Engineer: The target is a DUF2442 domain-containing protein from unclassified Candidatus Hydrogenedentes.

Target sequence: MIRIVEAKAHDDYTVSLVFEDGVQGVVDLSHLKDKGLFHAWSDKTFFLSLQLGGDGALRWGEDIEICPDALYLRVTGKTPEDLFSIPIPETTHA

Starting minibinder sequence: GSLKSKIFRKTFKDKKGNEYVAEVDLNDGILSFKLNGKKIFEKMFAPLGENIEIEAELDEKTNKLYVWLYDLDTEKEFEYVRKIKKQ

Modelled complex:
Amino acid sequence: MIRIVEAKAHDDYTVSLVFEDGVQGVVDLSHLKDKGLFHAWSDKTFFLSLQLGGDGALRWGEDIEICPDALYLRVTGKTPEDLFSIPIPETTHA
Amino acid sequence: GSLKSKIFRKTFKDKKGNEYVAEVDLNDGILSFKLNGKKIFEKMFAPLGENIEIEAELDEKTNKLYVWLYDLDTEKEFEYVRKIKKQ
Repeated sequence: MIRIVEAKAHDDYTVSLVFEDGVQGVVDLSHLKDKGLFHAWSDKTFFLSLQLGGDGALRWGEDIEICPDALYLRVTGKTPEDLFSIPIPETTHA
Repeated sequence: GSLKSKIFRKTFKDKKGNEYVAEVDLNDGILSFKLNGKKIFEKMFAPLGENIEIEAELDEKTNKLYVWLYDLDTEKEFEYVRKIKKQ
């Protein structure tokens, strides 16, 4: 699992990211803001309160999380096959 | 419903009759947990294939909810665990 080592939320629903392999980018998360618990991001102060967990995932409060692998694919444009290519029987923590 | 080709769900009850639902929506890449109809946790995850199985259970001794997603095409297993309040 690739880990995020730096993250910063912005008031336009984007997040700047640095991954442990040196990859960097900005991801637009606005497509989530009207879905389920992610609606809490309508409070911009809450969205800006983004924390990086010890496992390298993004967290808002106790109930909202984003897997770093999801963000890595968005930043790099890679497919899951590119990231998890052949053949590794493994359990992946998301 | 039967027309929801990218939503997978596992429902179970604990010994007190509380209803837990683990749901994966592949359209949005969102895993959610519901307790008695109320969402208590959501997580965005990396895309999976369209051919998956979902299992879920509560360990009542530890109050941990487990969800396992098994991708039937790649044979990879993903485990998600979340501690909840004692019911």

Analyst: Nothing here is measured in a lab; the structures and the effect of each change are computed predictions.

Engineer: Do E42R, E77D and R82E give the binder better affinity? Its Glu42 touches target Gly36 and Leu37 and pairs backbones with Asp63 and Glu65. Binder Glu77 only grazes the target's tail, while Arg82 salt-bridges target Asp63 and hydrogen-bonds to Glu62's backbone.

Analyst: No, far poorer predicted affinity, with no reliable placement on the target. Putting glutamate beside acidic target residues may cause repulsion, though any of the changes could contribute. The starting design stays.

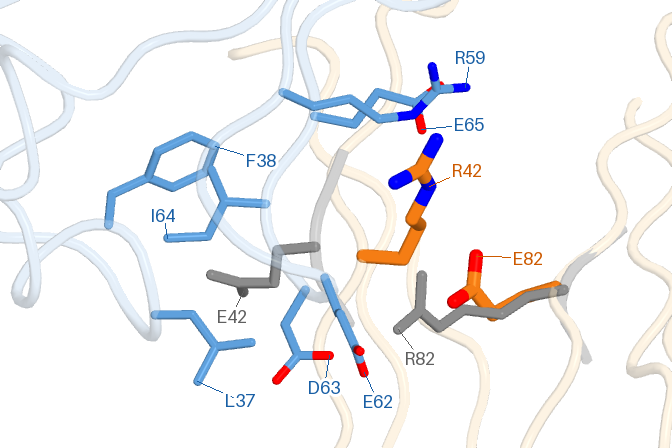
E42R and R82E laid onto the earlier pose near target Leu37, Glu62 and Asp63, with old side chains gray, new ones orange and target residues blue. Throughout, dashed lines are the polar contacts of just the one model drawn; the text counts only contacts that most of the models share.

Engineer: What happens to binding with M44Y and A46V? Binder Met44 pairs backbones with target Glu65 and Cys67 and touches Ile66 and Ala70. Binder Ala46 rests on target Asp69 and Ala70.

Analyst: Predicted binding increases. Tyr44 keeps those contacts, adds target His31, Leu32 and Leu71, and hydrogen-bonds to Arg74. Val46 sits against target Leu73 and Pro80. Both probably cover hydrophobic surface more fully, and both carry forward.

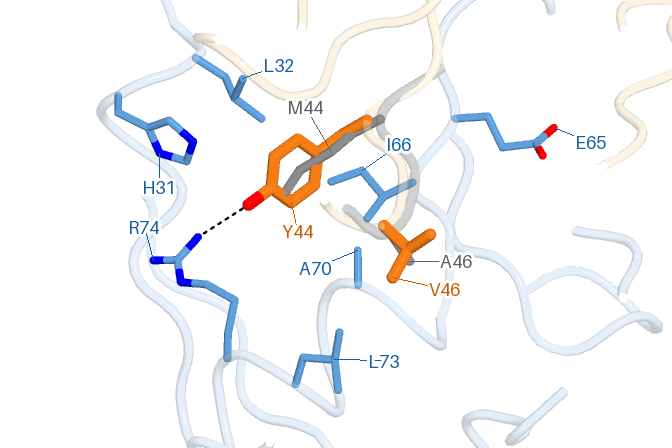
M44Y and A46V near target His31, Leu32, Ile66, Leu73 and Arg74.

Engineer: Would you expect D28L, F78L and E79Y to loosen the hold? Binder Asp28 salt-bridges target Lys35, Phe78 leans on target Phe84, and Glu79 has no lasting contact.

Analyst: Yes, the predicted hold loosens sharply, leaving no trustworthy pose. Leucine can supply neither the charge pair nor the aromatic contact, so either loss might matter.

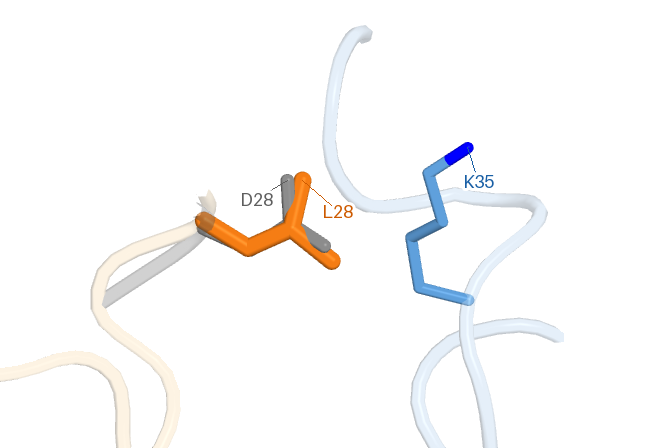
D28L beside target Lys35.

Engineer: Is a variant with K43A, Y44L and E79V better, worse or the same? Binder Lys43 salt-bridges target Glu65 and touches Cys67, Tyr44 occupies the pocket around target Leu32 and Ile66, and Glu79 is free.

Analyst: Much worse, by prediction. Leu44 keeps the backbone pairing but loses target His31, Ala70, Leu71 and Arg74. Ala43 cannot form a salt bridge, and binder Arg82 loses its own, ending up near target Arg59. Val79 just brushes target Thr91. An underfilled pocket and lost charge pairs probably add up.

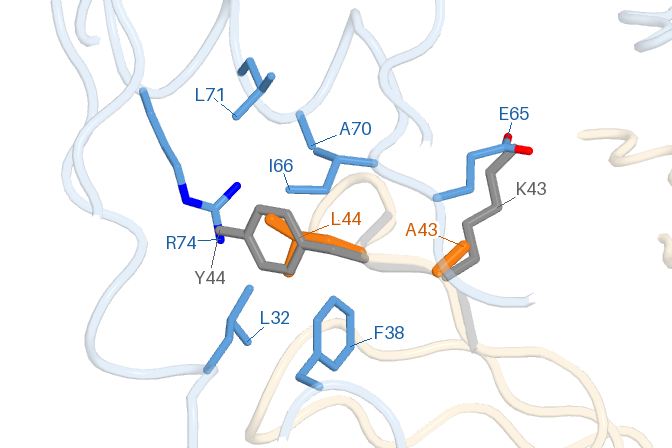
Y44L and K43A near target Leu32, Glu65, Ile66 and Arg74.

Engineer: Suppose someone swaps in D28S, E42R and P47F. Is that an upgrade? Binder Asp28 pairs with target Lys35, Glu42 lies over target Gly36, Leu37 and Phe38, and Pro47 skims target Leu73 and Pro80.

Analyst: No, a steep predicted downgrade, with no dependable pose. Removing two acids and adding arginine near target Lys35 may be unfavorable, but the bulk of Phe47 could also matter.

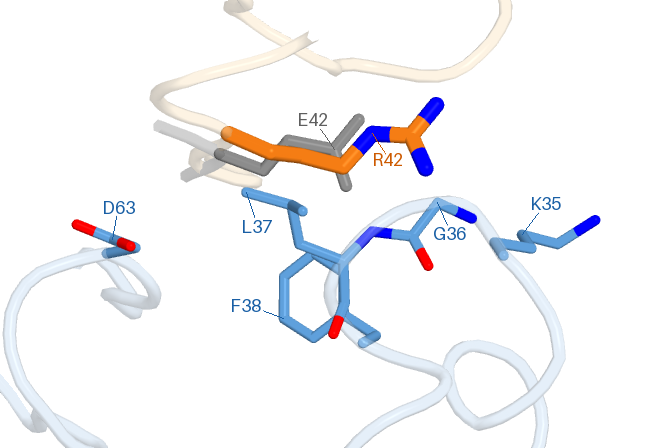
E42R laid onto the earlier pose near target Lys35, Leu37 and Phe38.

Engineer: True or false: F45I with F78Y would outperform the best design so far. Binder Phe45 lightly touches target Cys67 and Ala70, and Phe78 rests against target Phe84.

Analyst: True, it is predicted to bind better. Ile45 and Tyr78 keep the same partners, so their own contacts don't explain it. Binder Val46, Pro47 and Thr74 gain contacts with target Ala70, Pro80 and Glu81, respectively, suggesting closer seating. Both changes are kept.

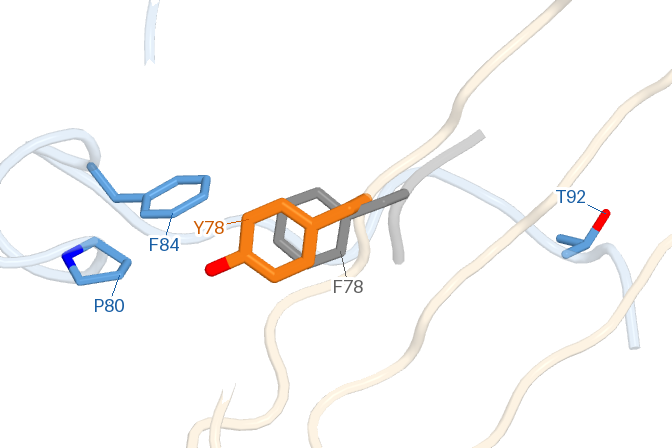
F78Y near target Pro80, Phe84 and Thr92.

Engineer: Do E42M and P47D give better affinity? Binder Glu42 hydrogen-bonds to target Leu37's backbone, and Pro47 now sits on target Leu73 and Pro80.

Analyst: No, poorer predicted affinity. Met42 loses that bond but adds target Phe38. Asp47 leaves Leu73 and hardly reaches Pro80. A charged side chain probably suits this hydrophobic patch badly, though Met42 may share the cost.

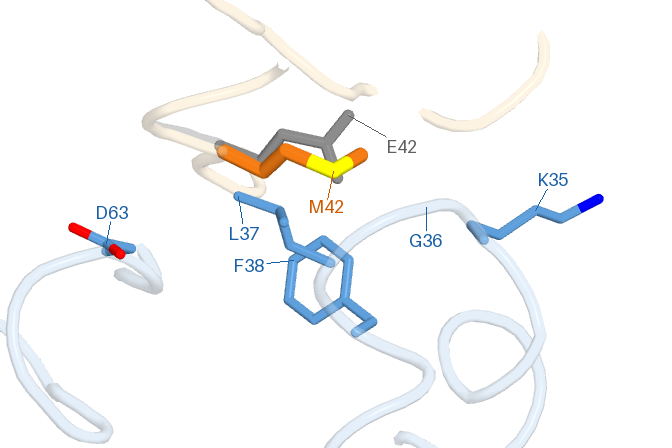
E42M near target Gly36, Leu37 and Phe38.

Engineer: What happens to binding with D28E and F41M? Binder Asp28 has its salt bridge to target Lys35, and Phe41 lies across target Asp63 and Glu65.

Analyst: Predicted binding decreases. Glu28 preserves the salt bridge, whereas Met41 only grazes target Leu37 and Asp63. That suggests the flat ring covers the target's strand better than a flexible chain does.

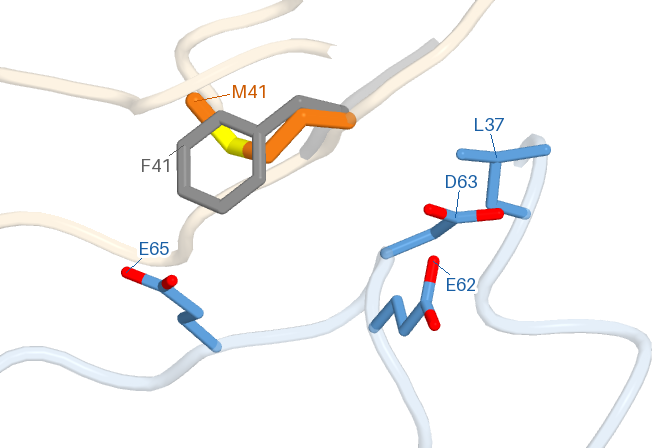
F41M near target Leu37, Asp63 and Glu65.

Engineer: Would you expect K39F and Y44W to loosen the hold? Binder Lys39 touches target Leu37, and Tyr44 sits among target His31, Leu32, Ile66 and Ala70, hydrogen-bonding to Arg74.

Analyst: Yes, the modelled hold loosens greatly. Phe39 still touches Leu37. Trp44 loses the hydrogen bond but touches more of the target, including Leu29 and Leu71. The contacts don't readily explain the drop; the double ring may be too large, or Phe39 may fit poorly.

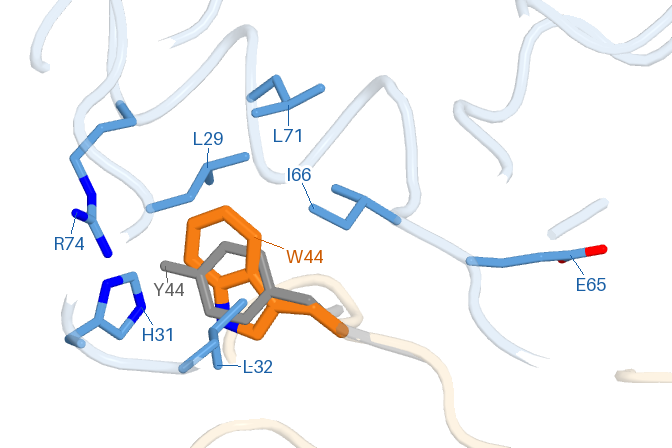
Y44W among target Leu29, His31, Leu32, Leu71 and Arg74.

Engineer: Is F41L with K43A better, worse or the same? Binder Phe41 covers target Asp63 and Glu65, while Lys43 salt-bridges Glu65 and touches Cys67.

Analyst: Worse, in the prediction. Leu41 reaches only Asp63, and Ala43 retains only nonpolar contact with Glu65. Both changes weaken the grip on that target glutamate, which plausibly explains the loss.

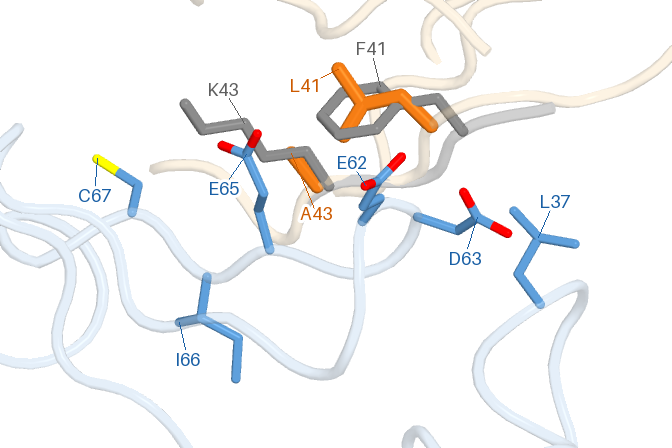
K43A and F41L near target Asp63, Glu65 and Cys67.

Engineer: Would swapping in D28Y, Y44T and W68Q be an upgrade? Binder Asp28 pairs with target Lys35, Tyr44 fills its pocket, and Trp68 has no consistent target contact.

Analyst: No, a large predicted downgrade. Tyr28 trades the salt bridge for a hydrogen bond. Thr44 still bonds to the target's backbone but packs only against Ile66, and binder Lys43, Val46 and Thr74 each lose a contact. The emptied pocket is a likely cause, although Gln68, still away from the target, might disturb the binder's fold.

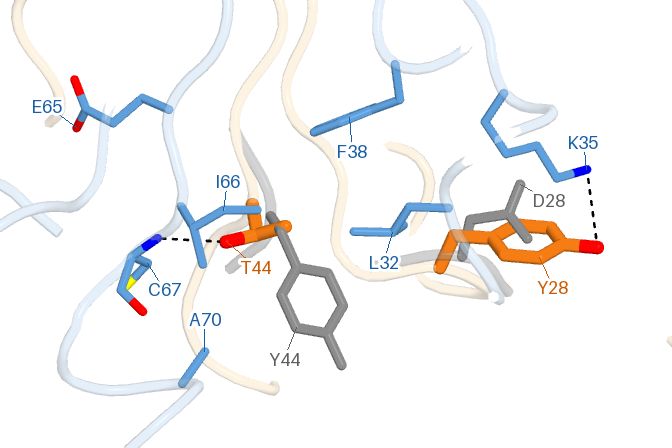
Y44T and D28Y near target Leu32, Lys35, Ile66 and Cys67.

Engineer: True or false: K39A, E42A and K76H together would outperform the best design so far. Binder Lys39 touches target Leu37, Glu42 touches target Gly36 and hydrogen-bonds to Leu37's backbone, and Lys76 lies on target Phe84.

Analyst: True, predicted binding improves. Ala39 and His76 keep their partners. Ala42 gives up that hydrogen bond, retains the strand pairing and nestles against target Leu37 and Phe38, while binder Tyr44 regains target Leu71. Smaller side chains may allow a closer approach, but no single change can take the credit. All three carry forward.

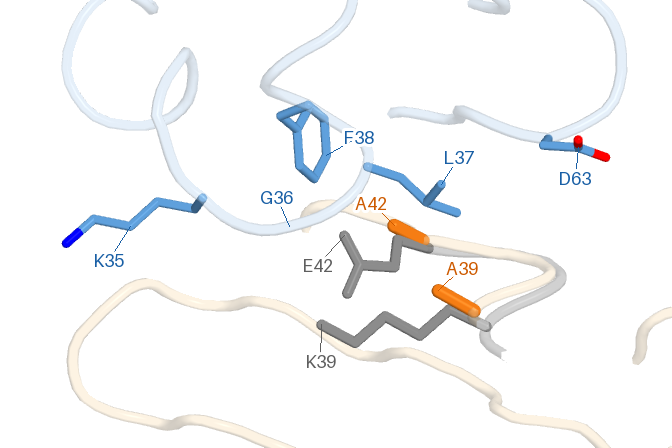
E42A and K39A near target Gly36, Leu37 and Phe38.

Engineer: Do E57K and R82K give better affinity? Binder Glu57 makes no stable target contact, and Arg82 engages target Asp63 and the backbone of Glu62.

Analyst: No, about equal predicted affinity. Lys57 stays clear of the target, and Lys82 keeps the backbone bond without the salt bridge, which therefore seems dispensable. Neither change is kept.

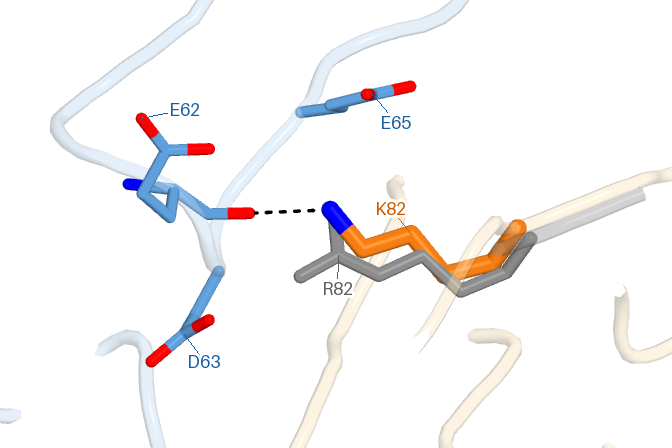
R82K near target Glu62, Asp63 and Glu65.

Engineer: What happens to binding with A42R and V46L? Binder Ala42 sits against target Leu37 and Phe38, and Val46 against target Asp69, Ala70 and Leu73.

Analyst: Predicted binding falls steeply. Arg42 keeps the strand pairing and extends to target Gly36 and Lys35, while Leu46 exchanges target Asp69 for Pro80. Crowding and a like charge beside Lys35 may be responsible. Every variant with Arg42 fares badly, though always alongside other changes.

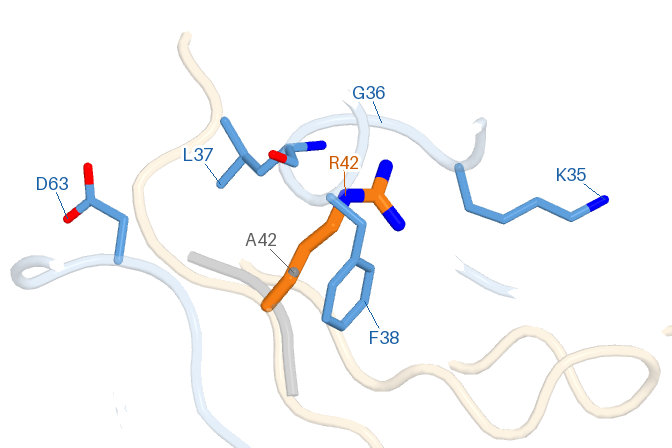
A42R near target Lys35, Gly36, Leu37 and Phe38.

Engineer: Would you expect K13I, I52A and V81P to loosen the hold? All three positions lie in binder strands, without persistent target contacts.

Analyst: Yes, the predicted hold is far looser. The new residues also stay off the target, yet binder Tyr44 loses target Leu71, Val46 loses Leu73, and Arg82 loses its bond to Glu62. The damage is probably indirect: proline disrupts strand hydrogen bonding, and alanine may leave a gap in the fold.

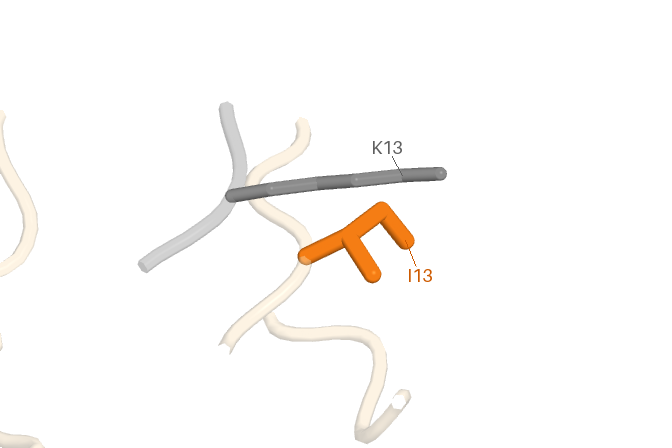
K13I, with no target residue close enough to be drawn.

Engineer: Is Y44N with H76Q better, worse or the same? Binder Tyr44 spans the pocket from target His31 to Arg74, and His76 rests on target Phe84.

Analyst: Worse, by prediction. Asn44 keeps the backbone pairing but packs only against target Leu32 and Ile66, and Gln76 shifts to target Pro89. Binder Pro47 loses target Leu73, though Arg82 gains a salt bridge to target Glu65. A small polar side chain probably fills the pocket poorly.

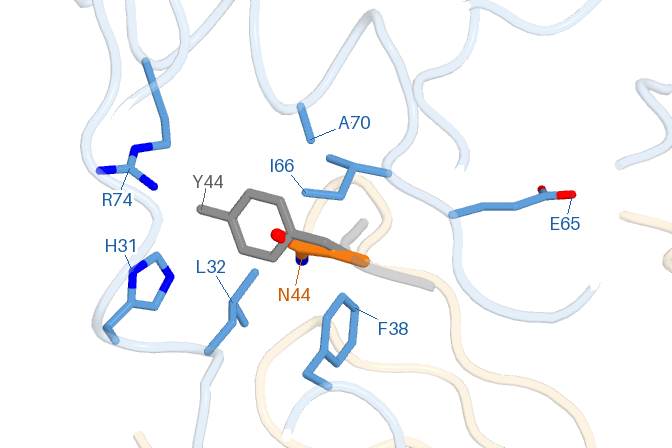
Y44N near target His31, Leu32, Ile66 and Arg74.

Engineer: Suppose someone swaps in Y44F and R82K. Is that an upgrade? Binder Tyr44's hydroxyl bonds to target Arg74, and Arg82 salt-bridges target Asp63.

Analyst: No, predicted binding is more of a wash. Phe44 loses target Arg74 and Leu71 but retains His31, Leu32, Ile66 and Ala70, and Lys82 again keeps only its bond to Glu62. The ring seems to matter more than the hydroxyl. Neither change is kept.

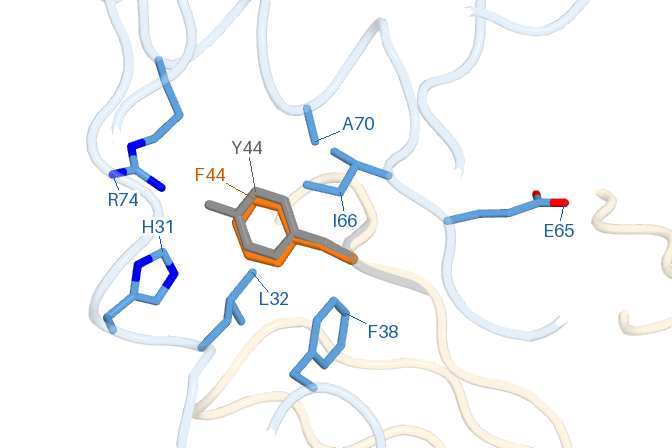
Y44F near target His31, Leu32, Ile66, Ala70 and Arg74.

Engineer: Which design is best overall?

Analyst: The one combining K39A, E42A, M44Y, F45I, A46V, K76H and F78Y. It has a confidently modelled interface and is predicted to bind far better than the start.

Final sequence: GSLKSKIFRKTFKDKKGNEYVAEVDLNDGILSFKLNGKAIFAKYIVPLGENIEIEAELDEKTNKLYVWLYDLDTEHEYEYVRKIKKQ

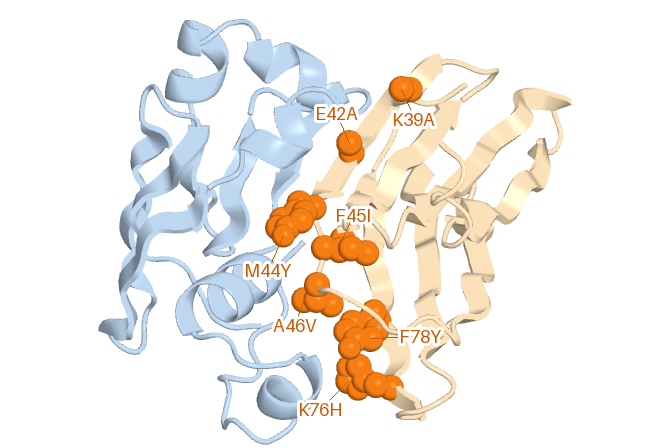
The whole final complex, with the target pale blue, the binder pale orange and side chains that differ from the start as orange spheres.

Engineer: What does this target want from a binder?

Analyst: The predictions favor a strand whose positions 42 and 44 pair backbones with target Asp63, Glu65 and Cys67. Binder position 44 does best with a single aromatic ring, tyrosine or phenylalanine, in the pocket of target His31, Leu32, Ile66 and Ala70. Alanine suits position 42, while Phe41 and Lys43 cover target Glu65.

On one flank, the favored binder has an acid at 28 facing target Lys35, with Ile30 and Ala39 against the neighboring hydrophobic residues. On the other, compact nonpolar Val46 and Pro47 meet target Leu73, and rings at 76 and 78 meet target Phe84. Position 82 accepts arginine or lysine.

Most of these inferences come from combined changes, but the predictions argue against arginine at 42, tryptophan or nonaromatic residues at 44, acids at 47 or 82, and changes that could disrupt the binder's strands, even away from the target.